# An antibody Fv against Pseudoalteromonas ulvae excisionase

The target is excisionase from Pseudoalteromonas ulvae: MKMDALNISTPLLNEILDNLVRTRVESLPKSETLPKRVYCEHYQTTAEAIRKRLSTGVWQMGVHVLKVDGAGEFIDLRAVDAWVRKQGKSCHAA

The starting Fv, numbered sequentially along each chain, is: VH: QVQLQQSDAELVKPGASVKISCKASGYDYDVDATHWAKQKPEQGLEWIGYIFPDDGTTKYNEKFKGKATLTADKSSSTAYMQLNSLTSEDSAVYFCKRDWESHWGQGTTLTVSS VL: DIQMTQSPASLSVSVGETVTITCRASENIDRYLAWYQQKQGKSPQLLVYAADNLEDGVPSRFSGSGSGTQYSLKINSLQSEDFGSYYCQHADNNHITFGGGTRLEIK

Modelled complex:
Amino acid sequence: MKMDALNISTPLLNEILDNLVRTRVESLPKSETLPKRVYCEHYQTTAEAIRKRLSTGVWQMGVHVLKVDGAGEFIDLRAVDAWVRKQGKSCHAA
Amino acid sequence: QVQLQQSDAELVKPGASVKISCKASGYDYDVDATHWAKQKPEQGLEWIGYIFPDDGTTKYNEKFKGKATLTADKSSSTAYMQLNSLTSEDSAVYFCKRDWESHWGQGTTLTVSS
Amino acid sequence: DIQMTQSPASLSVSVGETVTITCRASENIDRYLAWYQQKQGKSPQLLVYAADNLEDGVPSRFSGSGSGTQYSLKINSLQSEDFGSYYCQHADNNHITFGGGTRLEIK
Repeated sequence: MKMDALNISTPLLNEILDNLVRTRVESLPKSETLPKRVYCEHYQTTAEAIRKRLSTGVWQMGVHVLKVDGAGEFIDLRAVDAWVRKQGKSCHAA
Repeated sequence: QVQLQQSDAELVKPGASVKISCKASGYDYDVDATHWAKQKPEQGLEWIGYIFPDDGTTKYNEKFKGKATLTADKSSSTAYMQLNSLTSEDSAVYFCKRDWESHWGQGTTLTVSS
Repeated sequence: DIQMTQSPASLSVSVGETVTITCRASENIDRYLAWYQQKQGKSPQLLVYAADNLEDGVPSRFSGSGSGTQYSLKINSLQSEDFGSYYCQHADNNHITFGGGTRLEIK
């Protein structure tokens, strides 16, 4: 749908600009990973809990936890968000 | 270095029970789940279940509920799988493994024969 | 439960050839997939995790790929030690499923 440029008011132009800026900022990469220790501190969890998730396949190395040579382990926040949304839909059937 | 040492091969009669052991070393036994899998000749692998040694929490493949019972002894770093009411369909190699994608034990061959 | 269909079931090939083994899931598994090699009389050994991450110590002639429902293990320039069985494995928080296996034999 083409935008009609005739008589765009200043408030409408500001709204269009705000939306464009927001879209650009939202499309820019944020820090989508955290070092595992930092993740544990901010999300009130432990390295042991993460290890248990990995040991059962609930989380997976290379998906939720990333090994980086020389820098340690990082948590992929996008993968974790996807996991959280999936758990909310499936109800905790054993 | 991670090692999982399983008990020796077993030859048993139909209707009996057997208990296969898996002794772990070289990793944090309490934190990692111990998984078990079955492999019949000329067939693929089947997941049986896992146990967390620290609290005894288990999860079973529905196919093996009632057939397999998983236990662990934290003090000896040893997991056990008991198989009940054995039939020839239970003849297979059974593996223990650390977590779902890591180290495997050497396997324990179970032969159920009259 | 998620079903994993692995193909081919068996394959006869010569040293030096390139082989591709596939694994198809009944639904999107989000790259939660591993590949194992099992040599005769031995336990399985991990080759690839998270669809395309090569385990340490595995030769670079092995590679994994795929997304969604379709995944592949590729072996370039087969060596004599590569013959054996190969399995894909999927896991989530409620279930672990193996593919049916591929027996790779010398021609």

All structures and effects on binding described here come from prediction, not from laboratory measurement.

## The light chain around target Gln60

The first mutant changes light Asp52 to Ser and light Ala91 to Thr, and relative to the starting design it is predicted to favor complex formation. Light position 52 makes no lasting target contact with either side chain. Light Ala91 hydrogen bonds to target Gln60 through its backbone, and Thr keeps that bond while adding one from its hydroxyl.

The heavy chain adjusts too, with heavy Trp100 shifting from target Ser55 and Thr56 to rest against Leu54 and Met61. The new hydrogen bond is a plausible source of the gain, though the pairing prevents crediting either mutation alone. Both are carried forward.

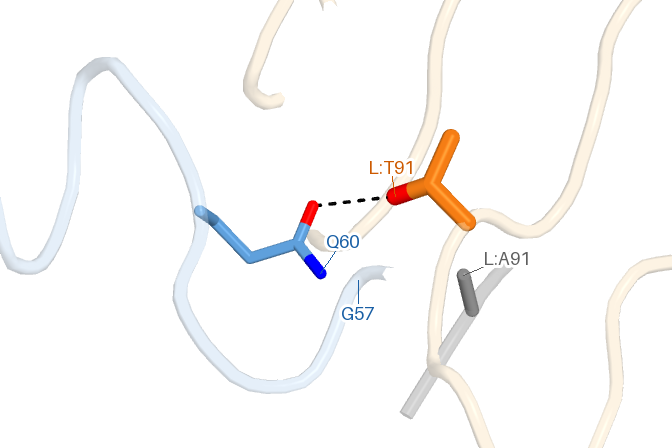
Light Ala91 to Thr beside target Gly57 and Gln60, with the old side chain in gray, the new one in orange and target residues in blue. Each close-up shows one of several predicted models, with close polar atoms joined by dashes; some don't hold up in repeat predictions, and the text doesn't count them.

With light Asp56 to Ile and light Thr91 to Leu, the modelled interaction is undermined. Ile gives up the salt bridge from light Asp56 to target Lys67. Leu keeps the backbone bond to target Gln60 and leans on Thr56 and Gly57, but has no hydroxyl to offer. The added packing may not repay the lost polar contacts, and neither mutation is kept.

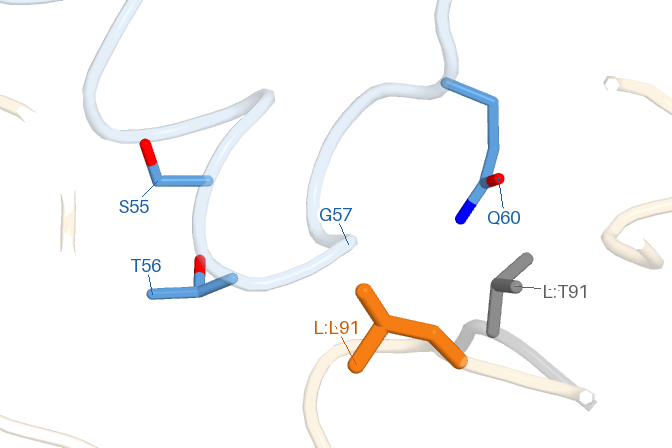
Light Thr91 to Leu with target Ser55, Thr56, Gly57 and Gln60.

Our model suggests that light Tyr32 to Asp together with light Asp56 to Tyr greatly hinders recognition of the target. The light Tyr32 ring lies against target Gln60, Val63 and His64, a surface that a short, charged Asp would struggle to cover. Tyr at light position 56 also lacks the charge to pair with target Lys67. The mutant cannot be placed reliably on the target, so these explanations rest on the old contacts alone. The pair is dropped.

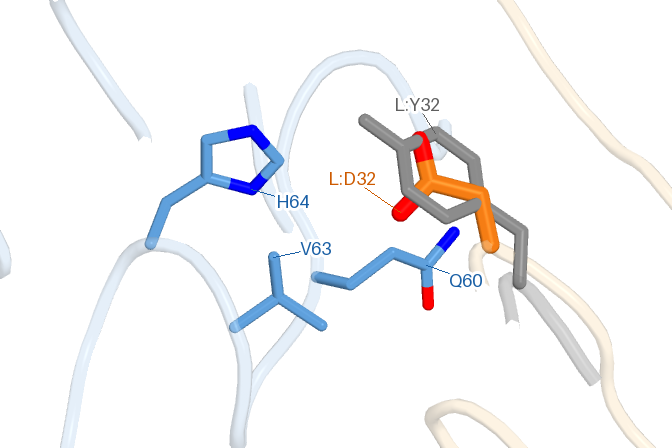
Light Tyr32 to Asp with target Gln60, Val63 and His64.

## The heavy chain at target Ser55

Relative to the best design so far, heavy His35 to Phe is predicted to strongly disfavor complex formation. His hydrogen bonds to the backbone of target Ser55, whereas the Phe ring has no nitrogen to do so. No dependable bound structure emerges, but the missing polar group or the extra bulk is a likely cause. His stays.

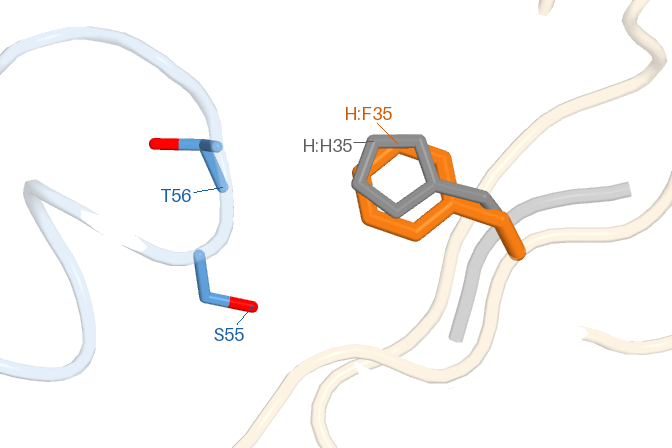
Heavy His35 to Phe near target Ser55 and Thr56.

## The second and third light-chain loops

Due to light Glu55 to Ala, the computed interaction is reinforced. Neither side chain touches the target consistently. Elsewhere, light Tyr49 loses contact with target Gly62, and light Asp56 loses its salt bridge to target Lys67, so the contacts do not explain the gain. This mutant becomes the best design so far.

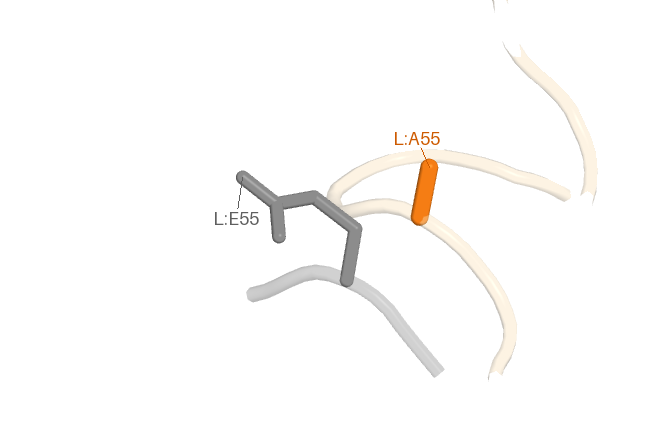
Light Glu55 to Ala, with no target residue near enough to be drawn.

The model suggests that combining light Ala50 to Gln with light Thr91 to Val severely hinders recognition. In the best design so far, light Ala50 only grazes target Gln60, Met61 and Val63, and light Thr91 now just brushes target Thr56, Gly57 and Gln60. Gln may be too long for its space, while Val mimics the shape of Thr without its hydroxyl. With no trustworthy arrangement for the mutant, either could be responsible, and both are discarded.

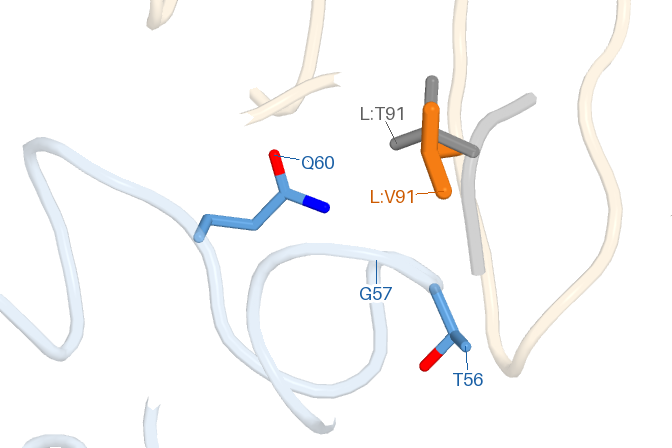
Light Thr91 to Val beside target Thr56, Gly57 and Gln60.

Compared with the best design so far, light Asp92 to Phe is expected to disfavor complex formation by a wide margin. Asp forms a salt bridge with target Lys86, and with Phe the model finds no convincing way to seat the antibody. A large nonpolar ring is probably a poor neighbor for that positive charge. Asp is retained.

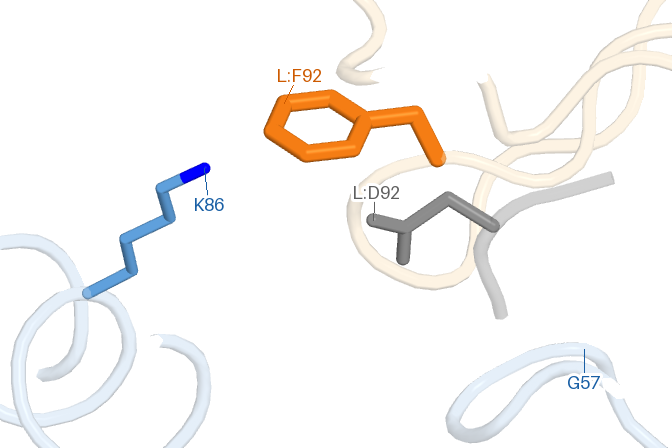
Light Asp92 to Phe with target Gly57 and Lys86.

After light Asn93 to Asp, the predicted interaction is essentially undisturbed. Both residues sit against target Thr56 and Val58 and bond backbone to backbone with target Gly57. These contacts depend on shape and main-chain atoms, which may be why the added charge matters little. The design keeps Asn.

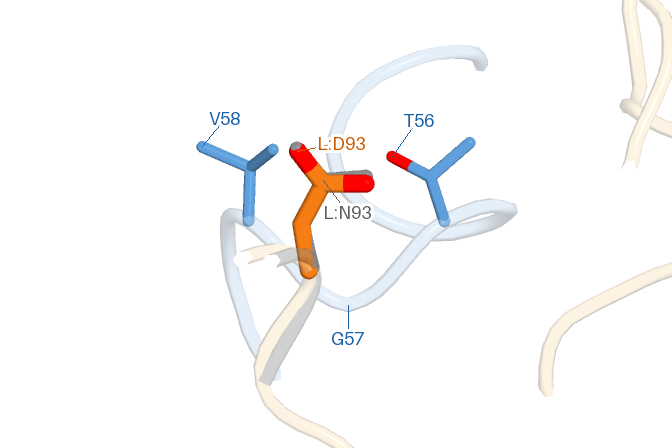
Light Asn93 to Asp alongside target Thr56, Gly57 and Val58.

## The heavy chain along the target helix

Our model suggests that heavy Tyr29 to Asp enhances recognition of the target. Tyr has no stable target contact, whereas Asp forms a salt bridge with target Arg51, although it also approaches the negative target Glu48. Across the interface, light Tyr49 regains target Gly62 and light Asp56 regains target Lys67. The benefit could come from having a small polar residue in place of the ring, and need not depend on the charge. The mutation is carried forward.

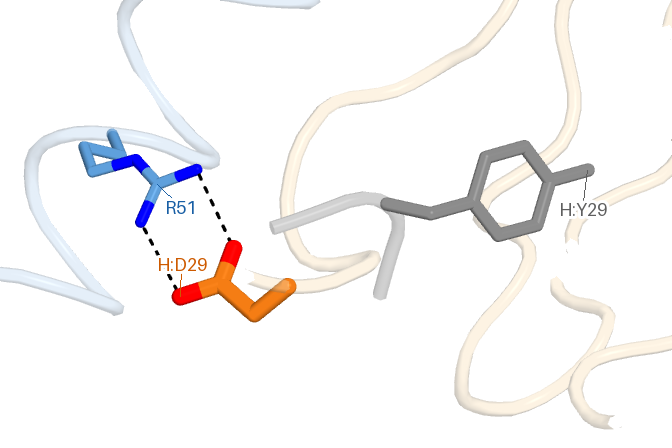
Heavy Tyr29 to Asp near target Arg51, with the old binder laid onto the new pose.

Against that design, heavy Ala33 to Thr with light Asn53 to Lys is predicted to disfavor complex formation. Heavy Ala33 fits against target Ser55 and bonds to it through the backbone. Thr also bonds to target Ser55 and reaches Thr56, while light Lys53 presses on target Gly62, which Asn only skims.

Other contacts form nearby, but heavy Val31 comes away from target Glu48, Arg51 and Lys52. The branched Thr may unsettle the loop's fit on the helix, though its effect is not isolated. New contacts can cost existing ones, and this pair is left behind.

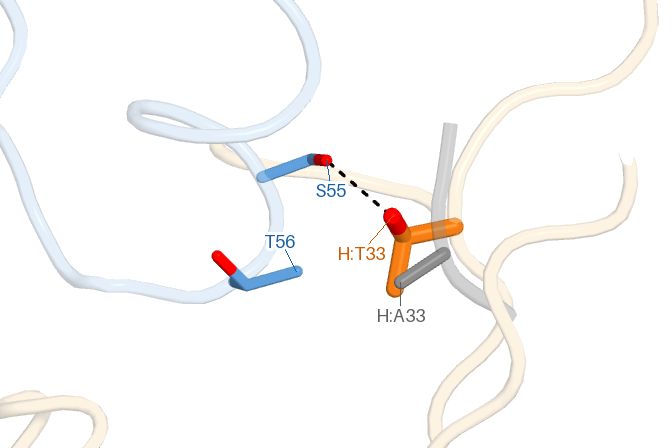
Heavy Ala33 to Thr beside target Ser55 and Thr56.

With heavy Phe52 to Met and light His95 to Asn, the modelled interaction is reinforced. Met covers target Lys52 and Thr56, as Phe does, and light position 95 has no persistent target contact before or after. Light Asn93 loses its packing against target Thr56. Flexible Met might follow the helix surface better than a rigid ring, but the contacts offer no clear explanation. Both mutations join the best design so far.

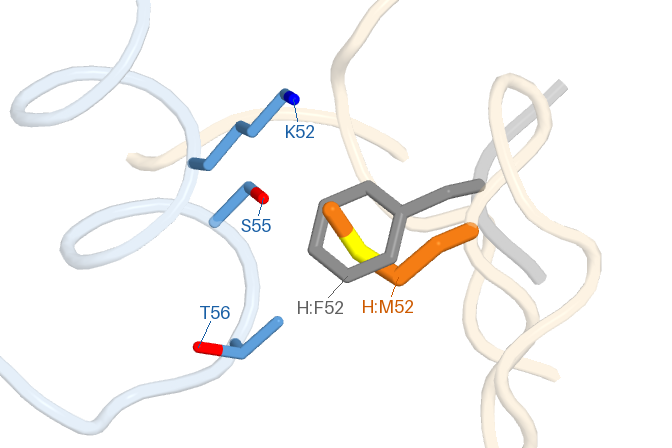
Heavy Phe52 to Met with target Lys52, Ser55 and Thr56.

The model suggests that heavy Trp100 to Lys, paired with light Thr91 to Leu, sharply hinders recognition. The broad Trp ring spans target Leu54, Met61 and Lys67, of which the new Lys retains only Met61. Leu again removes the side-chain bond to target Gln60, and light Asn93 loses contacts with target Thr56 and Gly57. The drop exceeds that of the earlier light Leu91 mutant, which hints that the ring matters but does not prove it. Neither mutation is kept.

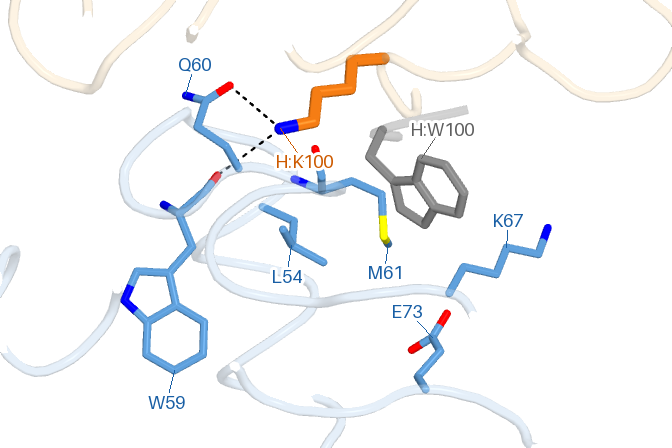
Heavy Trp100 to Lys among target Leu54, Trp59, Gln60, Met61, Lys67 and Glu73.

Relative to the best design so far, heavy Asp29 to Ser seems to leave predicted complex formation about the same. By now heavy Asp29 sits near target Glu48 without its earlier salt bridge. Ser rests against target Arg51, and neighboring heavy Asp28 pairs with that arginine. A negative charge at heavy position 29 therefore looks dispensable, although Asp stays in the design.

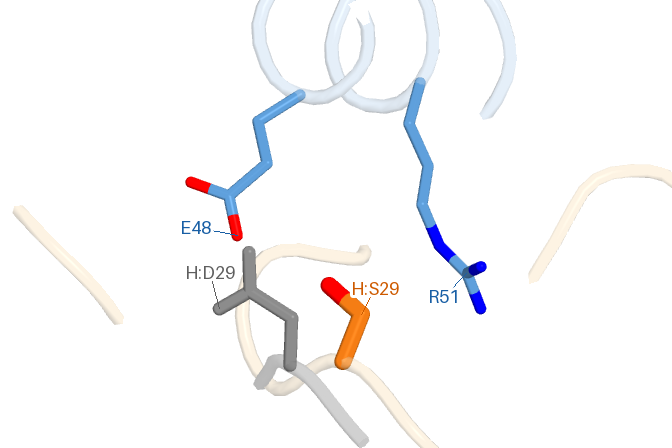
Heavy Asp29 to Ser with target Glu48 and Arg51.

## The light-chain aromatic residues

Due to light Tyr32 to Trp and light Thr91 to Ala, the computed interaction is undermined. Tyr lies on target Gln60, Val63 and His64 and hydrogen bonds to His64. The larger Trp spreads over target Gly57 through Gln60 and still touches His64, but loses that bond and the Val63 contact. Light Ala91 no longer bonds to target Gln60. Wider coverage apparently fails to replace the hydrogen bonding, and the pair is set aside.

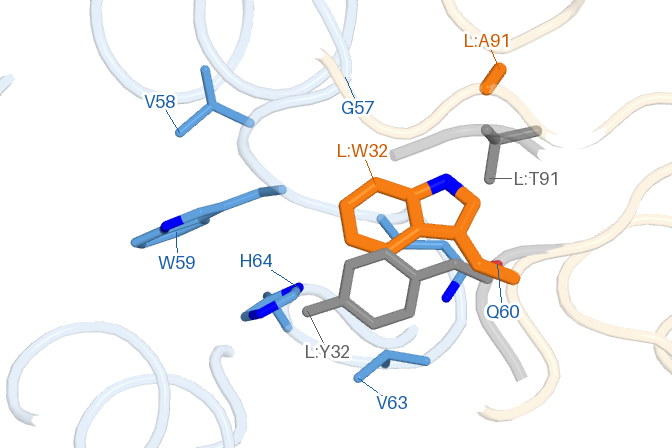
Light Tyr32 to Trp and light Thr91 to Ala with target Gly57, Val58, Trp59, Gln60, Val63 and His64.

Our model suggests that light Tyr49 to Phe, a framework mutation, has little effect on recognition. Either ring lies against target Met61 and Gly62, so the hydroxyl appears unnecessary here. Tyr is retained.

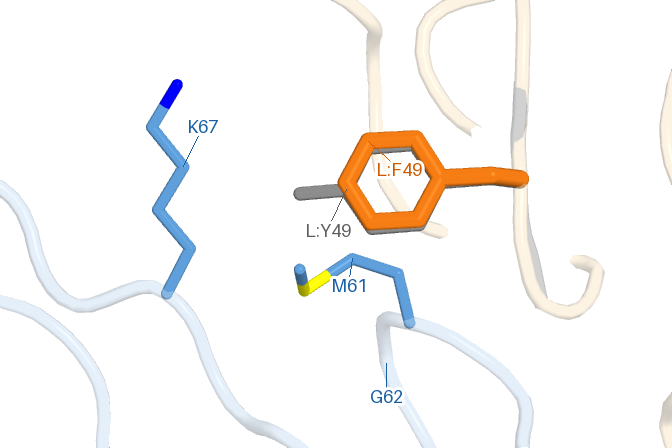
Light Tyr49 to Phe near target Met61, Gly62 and Lys67.

## The whole interface

The best design overall carries heavy Tyr29 to Asp and Phe52 to Met, with light Asp52 to Ser, Glu55 to Ala, Ala91 to Thr and His95 to Asn. Its interface is modelled with confidence, and it is predicted to be far better than the start.

Its sequence is: VH: QVQLQQSDAELVKPGASVKISCKASGYDDDVDATHWAKQKPEQGLEWIGYIMPDDGTTKYNEKFKGKATLTADKSSSTAYMQLNSLTSEDSAVYFCKRDWESHWGQGTTLTVSS VL: DIQMTQSPASLSVSVGETVTITCRASENIDRYLAWYQQKQGKSPQLLVYAASNLADGVPSRFSGSGSGTQYSLKINSLQSEDFGSYYCQHTDNNNITFGGGTRLEIK

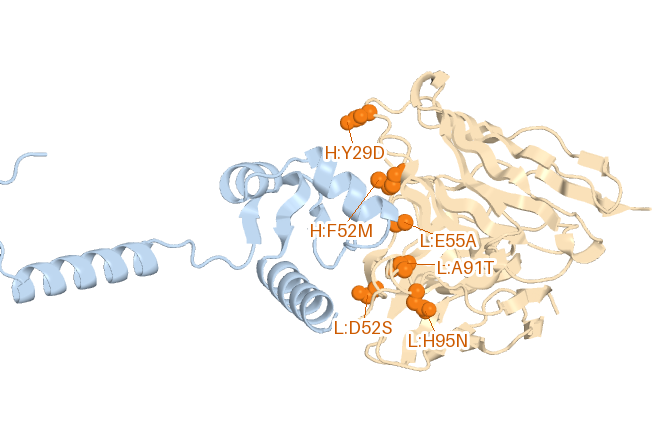
The whole final complex, with the target in pale blue, the binder in pale orange and side chains that differ from the start as orange spheres.

Along the target helix, the predictions favor heavy His35 for bonding to the target Ser55 backbone, and a small polar residue such as Asp or Ser at heavy position 29. On the light chain, they favor acidic Asp92 opposite target Lys86, and Ala over Glu at light position 55. Light position 49 accepts Tyr or Phe, and light position 93 accepts Asn or Asp.

Less certainly, because the evidence comes from paired mutations, they favor light Thr91 and Tyr32 for hydrogen bonding to target Gln60 and His64, heavy Trp100 and Met52 for packing, and a small Ala at heavy position 33 and light position 50. They argue against trading hydrogen-bonding or salt-bridging side chains for nonpolar bulk, and against replacing well-seated aromatic rings with charged residues.